Client: The target is a type II toxin-antitoxin system MqsR family toxin from Pseudomonadota. What chemical problem does its site pose?

Consultant: An exposed helix carries proline, leucine and alanine, with charged residues close by. A binder has to cover nonpolar surface while accommodating charges that need water or a polar partner. Nothing here comes from experiment: structures and binding effects alike are computational predictions.

Client: The target sequence is: MDKRTPHHKLPLIRLAIAERRYRFTRVALEGALELGLESTEQVLAVITGLTSADFYKSMTTYADHSIWQDVYRPRVNGRQAYVKLTLQGDLLIVSFKEK

The starting design, an 80-residue minibinder, is: MTEMEKYFEKVFKKVKKKYEDELSEYKGNAIKIFSKMYDEVEEAMEKYAKKNGVSREEMYEVLNDKFDDEIKAFLKSRNQ

Structure prediction before any mutation:
Amino acid sequence: MDKRTPHHKLPLIRLAIAERRYRFTRVALEGALELGLESTEQVLAVITGLTSADFYKSMTTYADHSIWQDVYRPRVNGRQAYVKLTLQGDLLIVSFKEK
Amino acid sequence: MTEMEKYFEKVFKKVKKKYEDELSEYKGNAIKIFSKMYDEVEEAMEKYAKKNGVSREEMYEVLNDKFDDEIKAFLKSRNQ
């Protein structure tokens, strides 16, 4: 399922980062590196800086329709990124790649 | 201060009081508490925005901005 409104609220995403409650998939870390982000601190700065204007869509996972993932397309080092994240108690950065 | 911002402050004060005990006893997962608070504030602000002709865009701009401010204030007070 897809929707055009965020499922996970930006203030809560930022709170998760402030509380150091986050994880990255290996794919997300590899993709961020390809975009020139050489530390998790730099990746988190991009995520903290997301705005409503960056939002693209929200979608459920195939395996569990109760789990929503939000997609943002911020500009990162002059390139458009595709950032997928979910907040399930903790923040998970599912994907982070050039779009 | 806009009327929407004044309304946020009124609603947030009530909601914060409701969760006051959970916030004071919190030890490492404010996200769950603030998520419940956000949902209650959002519901109230949506009703207010509909009644008063405020666009959803303006409503969420105020909601998210002011909610960020309240989270920052909470985190700052906890570190004292």
């Amino acid at each position: 399922m897809d929707k055009r409104t965020p499922h996970h609220k930006l203030p809560l995403i930022r709170l998760a980062i402030a509380e150091r409650r986050y994880r990255f998939t290996r794919v997300a870390l590899e993709g961020a590196l390809e975009l020139g982000l050489e530390s998790t601190e730099q990746v988190l700065a991009v995520i903290t800086g997301l705005t409503s204007a960056d939002f693209y869509k929200s979608m459920t996972t195939y395996a569990d329709h109760s789990i929503w993932q939000d997609v943002y397309r911020p500009r990162v080092n002059g390139r458009q990124a595709y950032v997928k994240l979910t907040l399930q108690g903790d923040l998970l950065i599912v994907s982070f790649k050039e779009k | 201060m806009t009327e929407m911002e004044k309304y946020f402050e009124k609603v947030f004060k009530k909601v914060k009081k409701k969760y006051e005990d959970e916030l004071s006893e919190y030890k490492g997962n404010a996200i769950k508490i603030f998520s419940k608070m956000y949902d209650e504030v959002e519901e109230a602000m949506e009703k207010y925005a509909k009644k008063n002709g405020v666009s959803r865009e303006e409503m969420y701009e105020v909601l998210n901005d002011k909610f960020d401010d309240e989270i920052k204030a909470f985190l700052k007070s906890r570190n004292q």

Consultant: Each round makes substitutions in the parent, meaning the best binder so far. They carry forward only if the variant is predicted to bind better.

Client: Does changing Ile31 to Met, Asp68 to Asn and Arg78 to Glu strengthen the binder's predicted hold? Ile31 rests against target Leu15, Ala16 and Arg21. Asp68 touches target Pro11 and forms a salt bridge with Arg14, and Arg78 forms one with target Glu19.

Consultant: No, predicted binding gets weaker. Met31 reaches target Leu12, Leu15, Ala16 and Leu87, but both salt bridges disappear. Lost charge pairing or the longer methionine could be responsible.

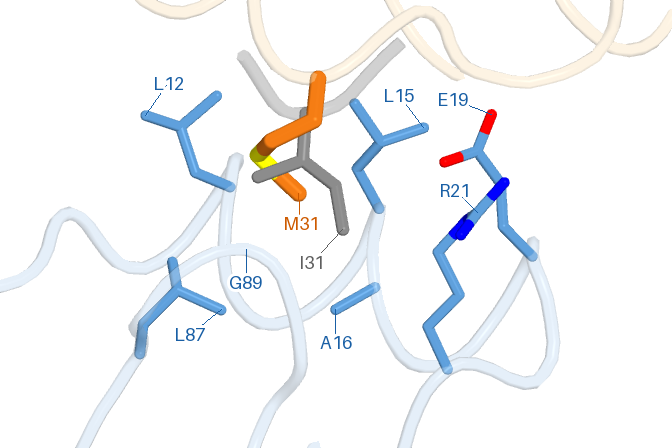
Ile31 to Met near target Leu12, Leu15, Ala16 and Leu87, with the old side chain gray, the new one orange and target residues blue. Here and below, any dashes link polar atoms that lie close in one sampled model; a bond that most other predictions lack is treated as absent in the text.

Client: Ala30, in the binder's second helix, only grazes target Leu15 and Glu19. Would the Ala30 to Ser variant be expected to bind less well than the parent?

Consultant: No, it is predicted to bind better, and becomes the parent. Ser30 hydrogen bonds to target Glu19 through both backbone and side chain. A hydroxyl probably suits this spot because it gives the carboxylate a partner while adding little bulk.

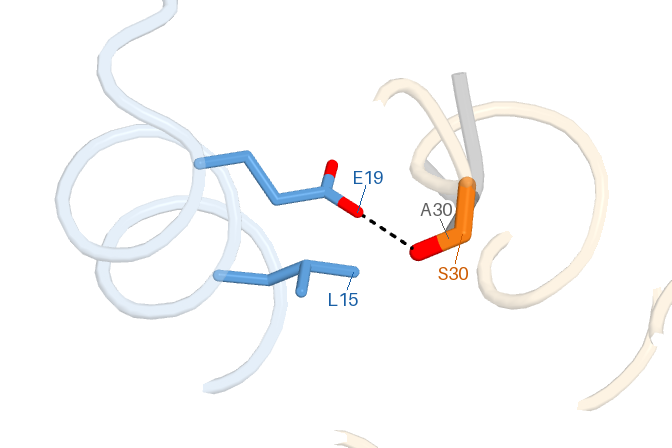
Ala30 to Ser beside target Leu15 and Glu19.

Client: Binder loop residue Lys27 has no lasting contact, while Leu75, in the third helix, lies against target Leu15. True or false: Lys27 to Asp with Leu75 to Val would cost some computed binding.

Consultant: True, and the predicted loss is large. Asp27 only brushes target Arg21, Val75 meets target Ala18 instead of Leu15, and binder Phe67 loses its packing against target Pro11. Valine may be too short to cover Leu15, though the aspartate could share the blame.

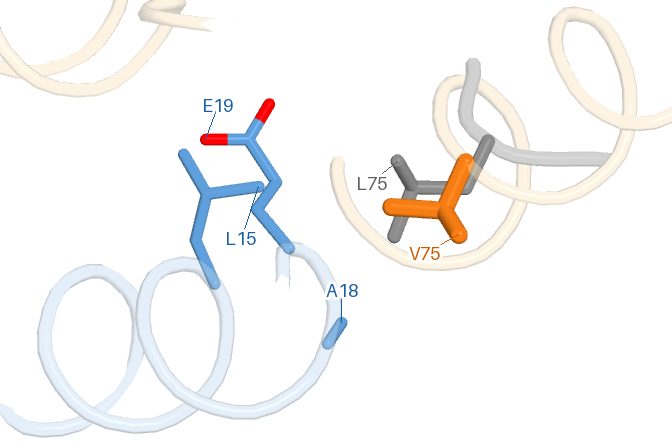
Leu75 to Val near target Leu15, Ala18 and Glu19.

Client: Imagine a version differing from the parent only by Ile31 to Val, Ile33 to Val and Phe74 to Tyr. Ile31 contacts target Leu15, Ala16, Arg21 and Leu87; the others have no stable contact. How would modelled affinity compare?

Consultant: Predicted affinity is higher, so all three carry forward. Val31 keeps the nonpolar contacts but leaves target Arg21, Val33 stays out of the interface, and Tyr74 skims target Glu19. The smaller residue at 31 may seat more comfortably, but its contribution isn't isolated.

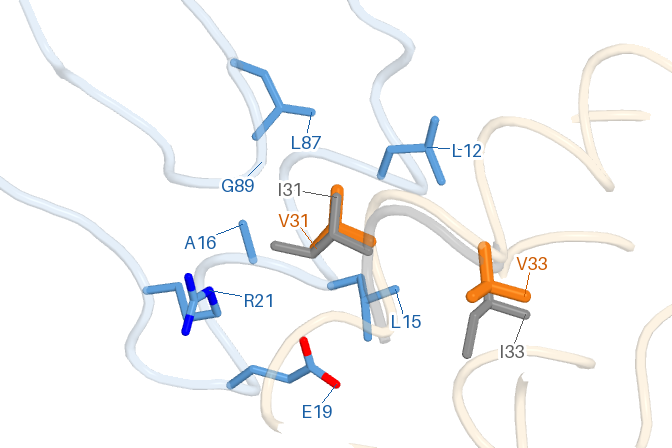
Ile31 to Val and Ile33 to Val, with target Leu15, Ala16, Arg21 and Leu87.

Client: How would Ala44 to Val with Phe67 to Met change the interaction? Ala44, in the second helix, has no target partner, and Phe67, in the third, lightly touches target Pro11 and Leu12.

Consultant: The pair is predicted to strengthen it, and joins the parent. Met67 settles against target Pro11, Val44 makes no contact, and binder Tyr26 loses its packing against target Glu19. Flexible methionine may fit the proline ring better than phenylalanine does, although valine could also help within the binder.

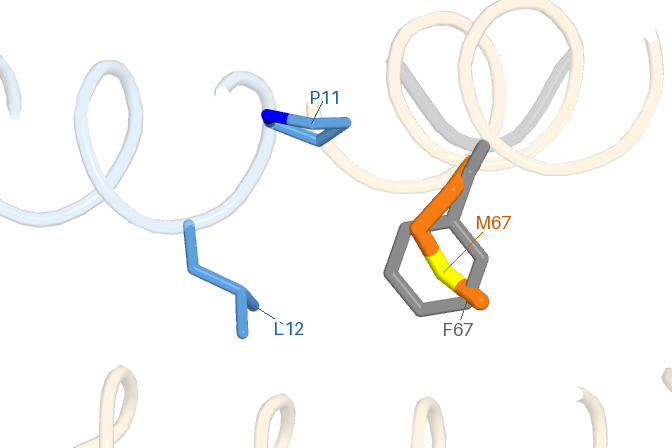
Phe67 to Met beside target Pro11 and Leu12.

Client: We are deciding which designs to keep, so is Tyr26 to Asn predicted to bind worse than the parent? This loop tyrosine now just brushes target Glu19 and Arg21.

Consultant: No, it is expected to bind about the same, and the parent stays. Asn26 has no steady partner. The backbones of binder Asn29 and Ser30 gain hydrogen bonds to target Glu19, while Asn29 loses its bond to target Gly89 and binder Glu42 its salt bridge to target Lys9. These changes may offset each other.

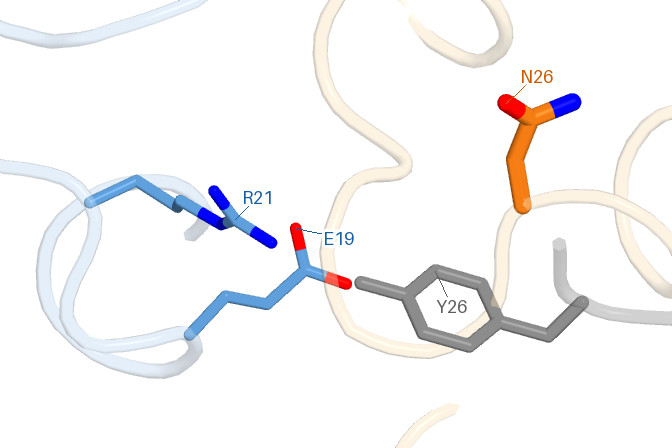
Tyr26 to Asn with target Glu19 and Arg21.

Client: Does Arg78 to Leu with Asn79 to Glu strengthen the modelled hold? Both are in the third helix, where Arg78 pairs with target Glu19 and Asn79 has no target contact.

Consultant: No, predicted binding stays roughly where it was, so neither is kept. Neither new residue engages the target. Binder Ser30 gains a backbone bond to target Glu19, while the hydrogen bond to target Gly89 and the bridge to Lys9 lapse again. The Arg78 bridge looks dispensable, perhaps because Ser30 already serves that carboxylate.

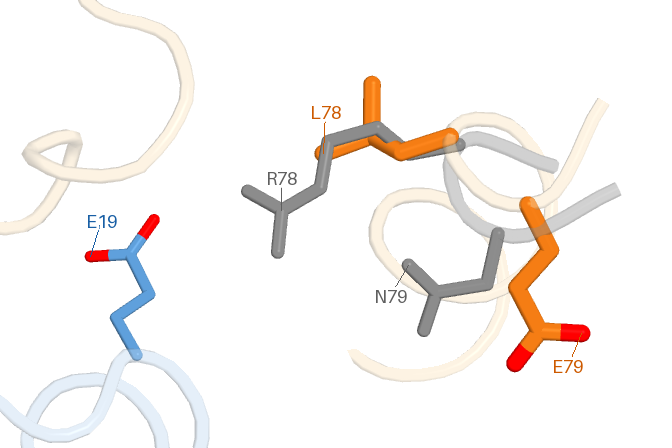
Arg78 to Leu and Asn79 to Glu, with target Glu19.

Client: Would a variant with Asn29 to Gly, Phe34 to Leu and Glu42 to Arg be expected to bind less well? Asn29 hydrogen bonds from its loop to target Arg21 and the Gly89 backbone. In the second helix, Phe34 covers target Leu15 and Glu42 pairs with target Lys9.

Consultant: Yes, less well in the prediction. Gly29 and Arg42 make no stable contact, and Leu34 only grazes target Leu12 and Leu15. The binder shifts: its Ser35 and Asp39 engage target Lys9, but Ser30 loses target Glu19 and Val31 leaves target Leu15 and Ala16. Removing several supports together probably unseats this helix.

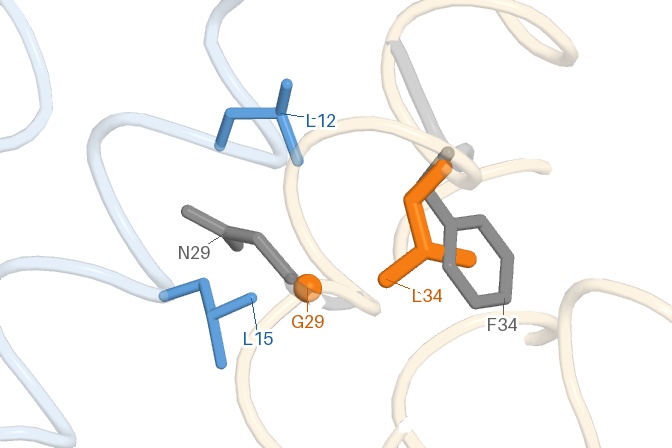
Asn29 to Gly and Phe34 to Leu, with target Leu12 and Leu15 and the old binder overlaid on the new pose.

Client: True or false: Tyr48 to Trp, at a second-helix position without target contact, would cost some modelled binding.

Consultant: False; predicted binding is retained, without a gain that would change the parent. Trp48 doesn't engage the target either, which probably explains why the larger ring matters so little.

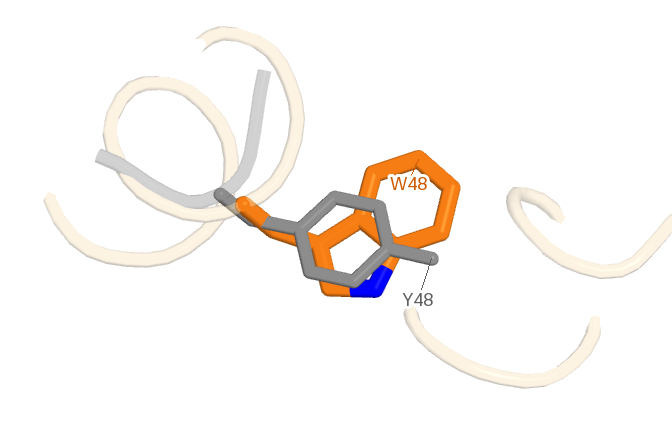
Tyr48 to Trp, with no target residue close enough to draw.

Client: Imagine Lys32 to His, Ser35 to Val and Glu42 to Gln, all in the second helix. Lys32 lies against target Gly89, Ser35 skims target Leu12, and Glu42 bridges to target Lys9. How would predicted affinity compare?

Consultant: Computed affinity is lower. Val35 gains firmer contact with target Leu12, but His32 leaves Gly89 and Gln42 scarcely reaches Lys9. Target Gly89 also loses its hydrogen bond with binder Asn29 and its contact with binder Val31. The added nonpolar contact apparently can't repay those combined losses.

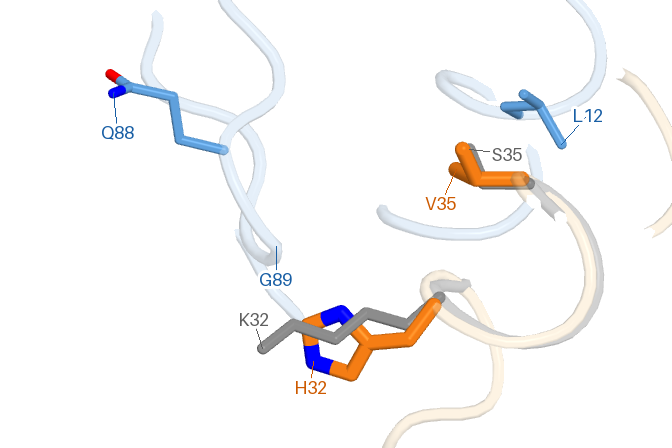
Lys32 to His and Ser35 to Val, with target Leu12, Gln88 and Gly89.

Client: How would Phe34 to Tyr with Asp68 to Ala change the interaction? Phe34 sits on target Leu15, and Asp68 meets target Pro11 and Arg14.

Consultant: They are predicted to weaken it. Tyr34 still meets target Leu15 and Ala68 still meets Pro11, but the bridges to target Arg14 and Lys9 go, and binder Met67 leaves Pro11. Losing the aspartate's charge is a plausible cause, as in the first round, though tyrosine's hydroxyl may also be unwelcome.

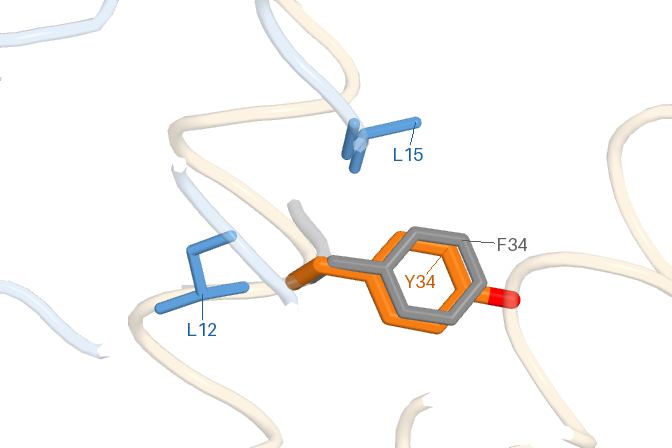
Phe34 to Tyr beside target Leu12 and Leu15.

Client: Is a design with Tyr38 to Trp, Asp68 to Glu and Ile71 to Val expected to bind worse than the parent? Tyr38, in the second helix, contacts target Lys9 and Leu12. In the third, Asp68 pairs with target Arg14 and Ile71 spans target Pro11 and Leu15.

Consultant: Yes, it is predicted to be far worse. Glu68 keeps the salt bridge and Trp38 adds contact with target Pro11, but binder Asn64, Met67 and Val71 all lose that proline. The bulky indole may crowd them away, or the shorter valine may leave a gap.

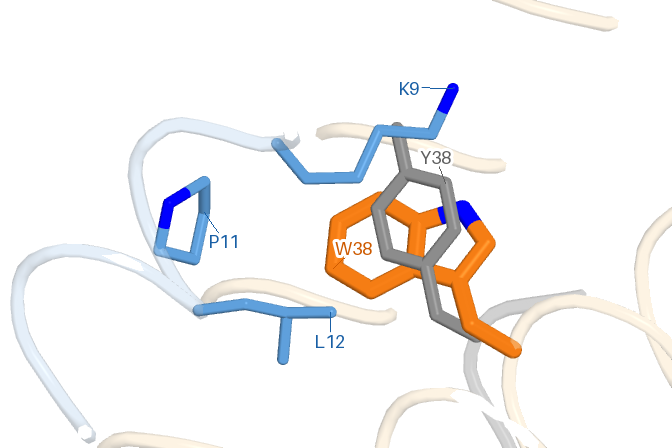
Tyr38 to Trp with target Lys9, Pro11 and Leu12.

Client: Do Lys32 to Ser, Tyr38 to Trp and Leu75 to His together strengthen the predicted hold? In the parent, Lys32 meets target Gly89, Tyr38 meets target Lys9 and Leu12, and Leu75 meets target Leu15.

Consultant: No, modelled binding gets much weaker. Trp38 trades target Leu12 for Pro11, Ser32 loses contact, and His75 exchanges target Leu15 for a hydrogen bond to Glu19. An exposed polar bond is probably poor compensation for uncovering leucines.

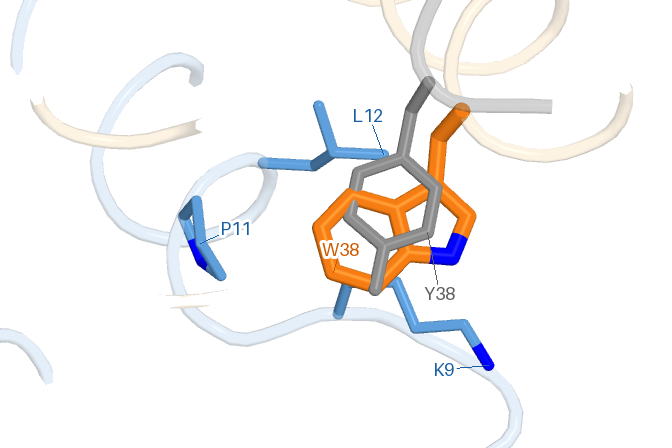
Tyr38 to Trp near target Lys9, Pro11 and Leu12.

Client: Would the variant with Lys32 to Gly and Asn64 to Asp be predicted to bind less well? Lys32 touches target Gly89, and Asn64, in the third helix, touches target Pro11.

Consultant: Yes, weaker binding is expected. Asp64 stays against the proline, but target Gly89 loses its contacts with binder positions 31 and 32 and its hydrogen bond with Asn29. Glycine may loosen the start of the helix, although the new charge at 64 could also matter.

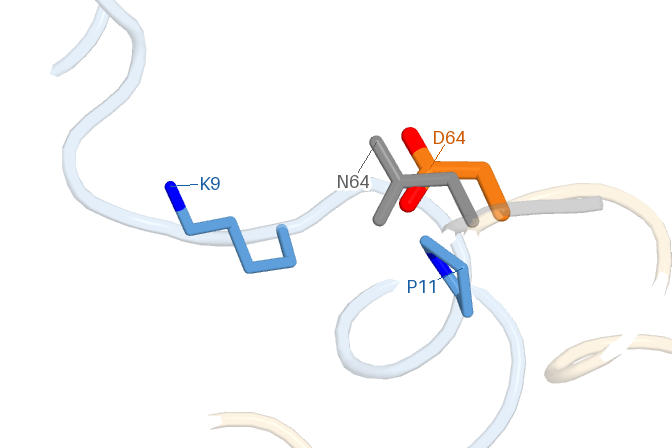
Asn64 to Asp with target Lys9 and Pro11.

Client: Val31 nestles among target Leu15, Ala16, Leu87 and Gly89. True or false: Val31 to Pro would cost some computed binding.

Consultant: True, a great deal of predicted binding is lost. Pro31 contacts only target Arg21, and binder Asn29 and Lys32 lose interactions with target Gly89. Proline restricts the backbone and lacks valine's branched shape, so it probably fails to fill this hollow and displaces its neighbours.

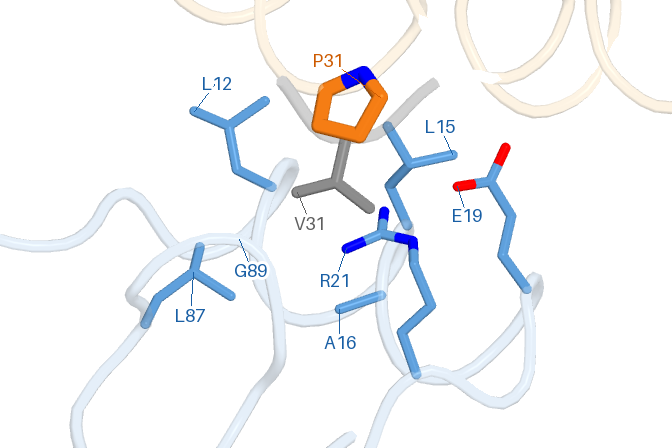
Val31 to Pro with target Leu15, Ala16, Arg21, Leu87 and Gly89.

Client: Imagine only Glu42 to Arg and Ile71 to Leu. Glu42 pairs with target Lys9, and Ile71 rests on target Pro11 and Leu15. How would modelled affinity compare?

Consultant: Predicted affinity is far lower. Leu71 keeps the same partners, while Arg42 has none. Repulsion from target Lys9 or leucine's different branching may contribute, but the contacts don't explain so large a drop.

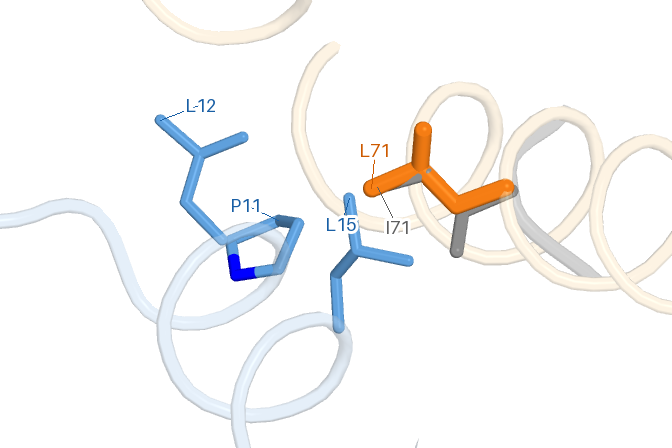
Ile71 to Leu beside target Pro11, Leu12 and Leu15.

Client: How would Leu75 to Phe alone change the interaction, given that Leu75 lies on target Leu15?

Consultant: It is predicted to weaken it. Phe75 keeps target Leu15 and adds Ala18 and Glu19, so touching more residues needn't mean a better fit. The ring may be too bulky, or may screen the glutamate from water.

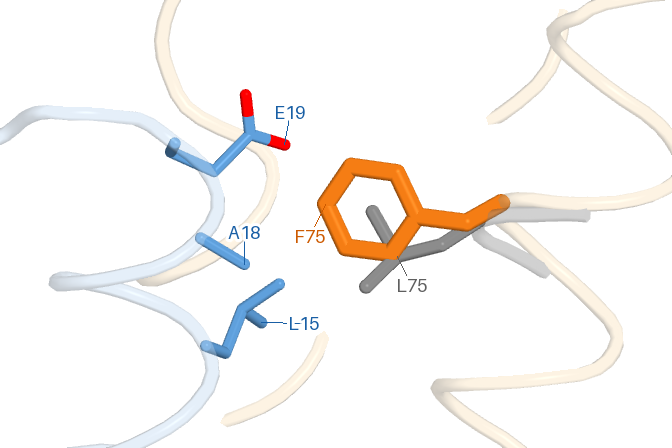
Leu75 to Phe near target Leu15, Ala18 and Glu19.

Client: Which design is best overall?

Consultant: The one carrying Ala30 to Ser, Ile31 to Val, Ile33 to Val, Ala44 to Val, Phe67 to Met and Phe74 to Tyr. It is predicted to bind far better than the start, with a confidently modelled interface.

Its sequence is: MTEMEKYFEKVFKKVKKKYEDELSEYKGNSVKVFSKMYDEVEEVMEKYAKKNGVSREEMYEVLNDKMDDEIKAYLKSRNQ

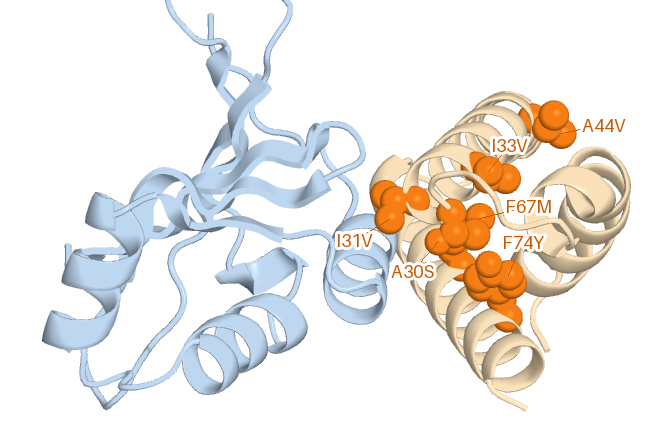
The whole final complex, with the target pale blue, the binder pale orange and side chains that differ from the start as orange spheres.

Client: So what does this target want from a binder?

Consultant: The predictions favor closely fitted nonpolar side chains over its helix. Binder Val31, Phe34, Ile71 and Leu75 surround target Leu15, Met67 and Ile71 cover target Pro11 alongside Asn64, and Tyr38 covers target Leu12.

Around that patch, they favor a small hydrogen bond donor at binder position 30 for target Glu19, the only gain traced to a single substitution. They also support keeping binder Asn29 and Lys32 by target Gly89, and acids at 68 and 42 facing target Arg14 and Lys9. That evidence comes from combined substitutions, and the Lys9 bridge can lapse without a net cost. Binder positions 26, 48, 78 and 79 tolerate change.

The predictions argue directly against proline at 31 and phenylalanine at 75. With less certainty about individual causes, they also disfavor tryptophan at 38, arginine at 42, reshaping Ile71, and a shorter or polar side chain in place of Leu75.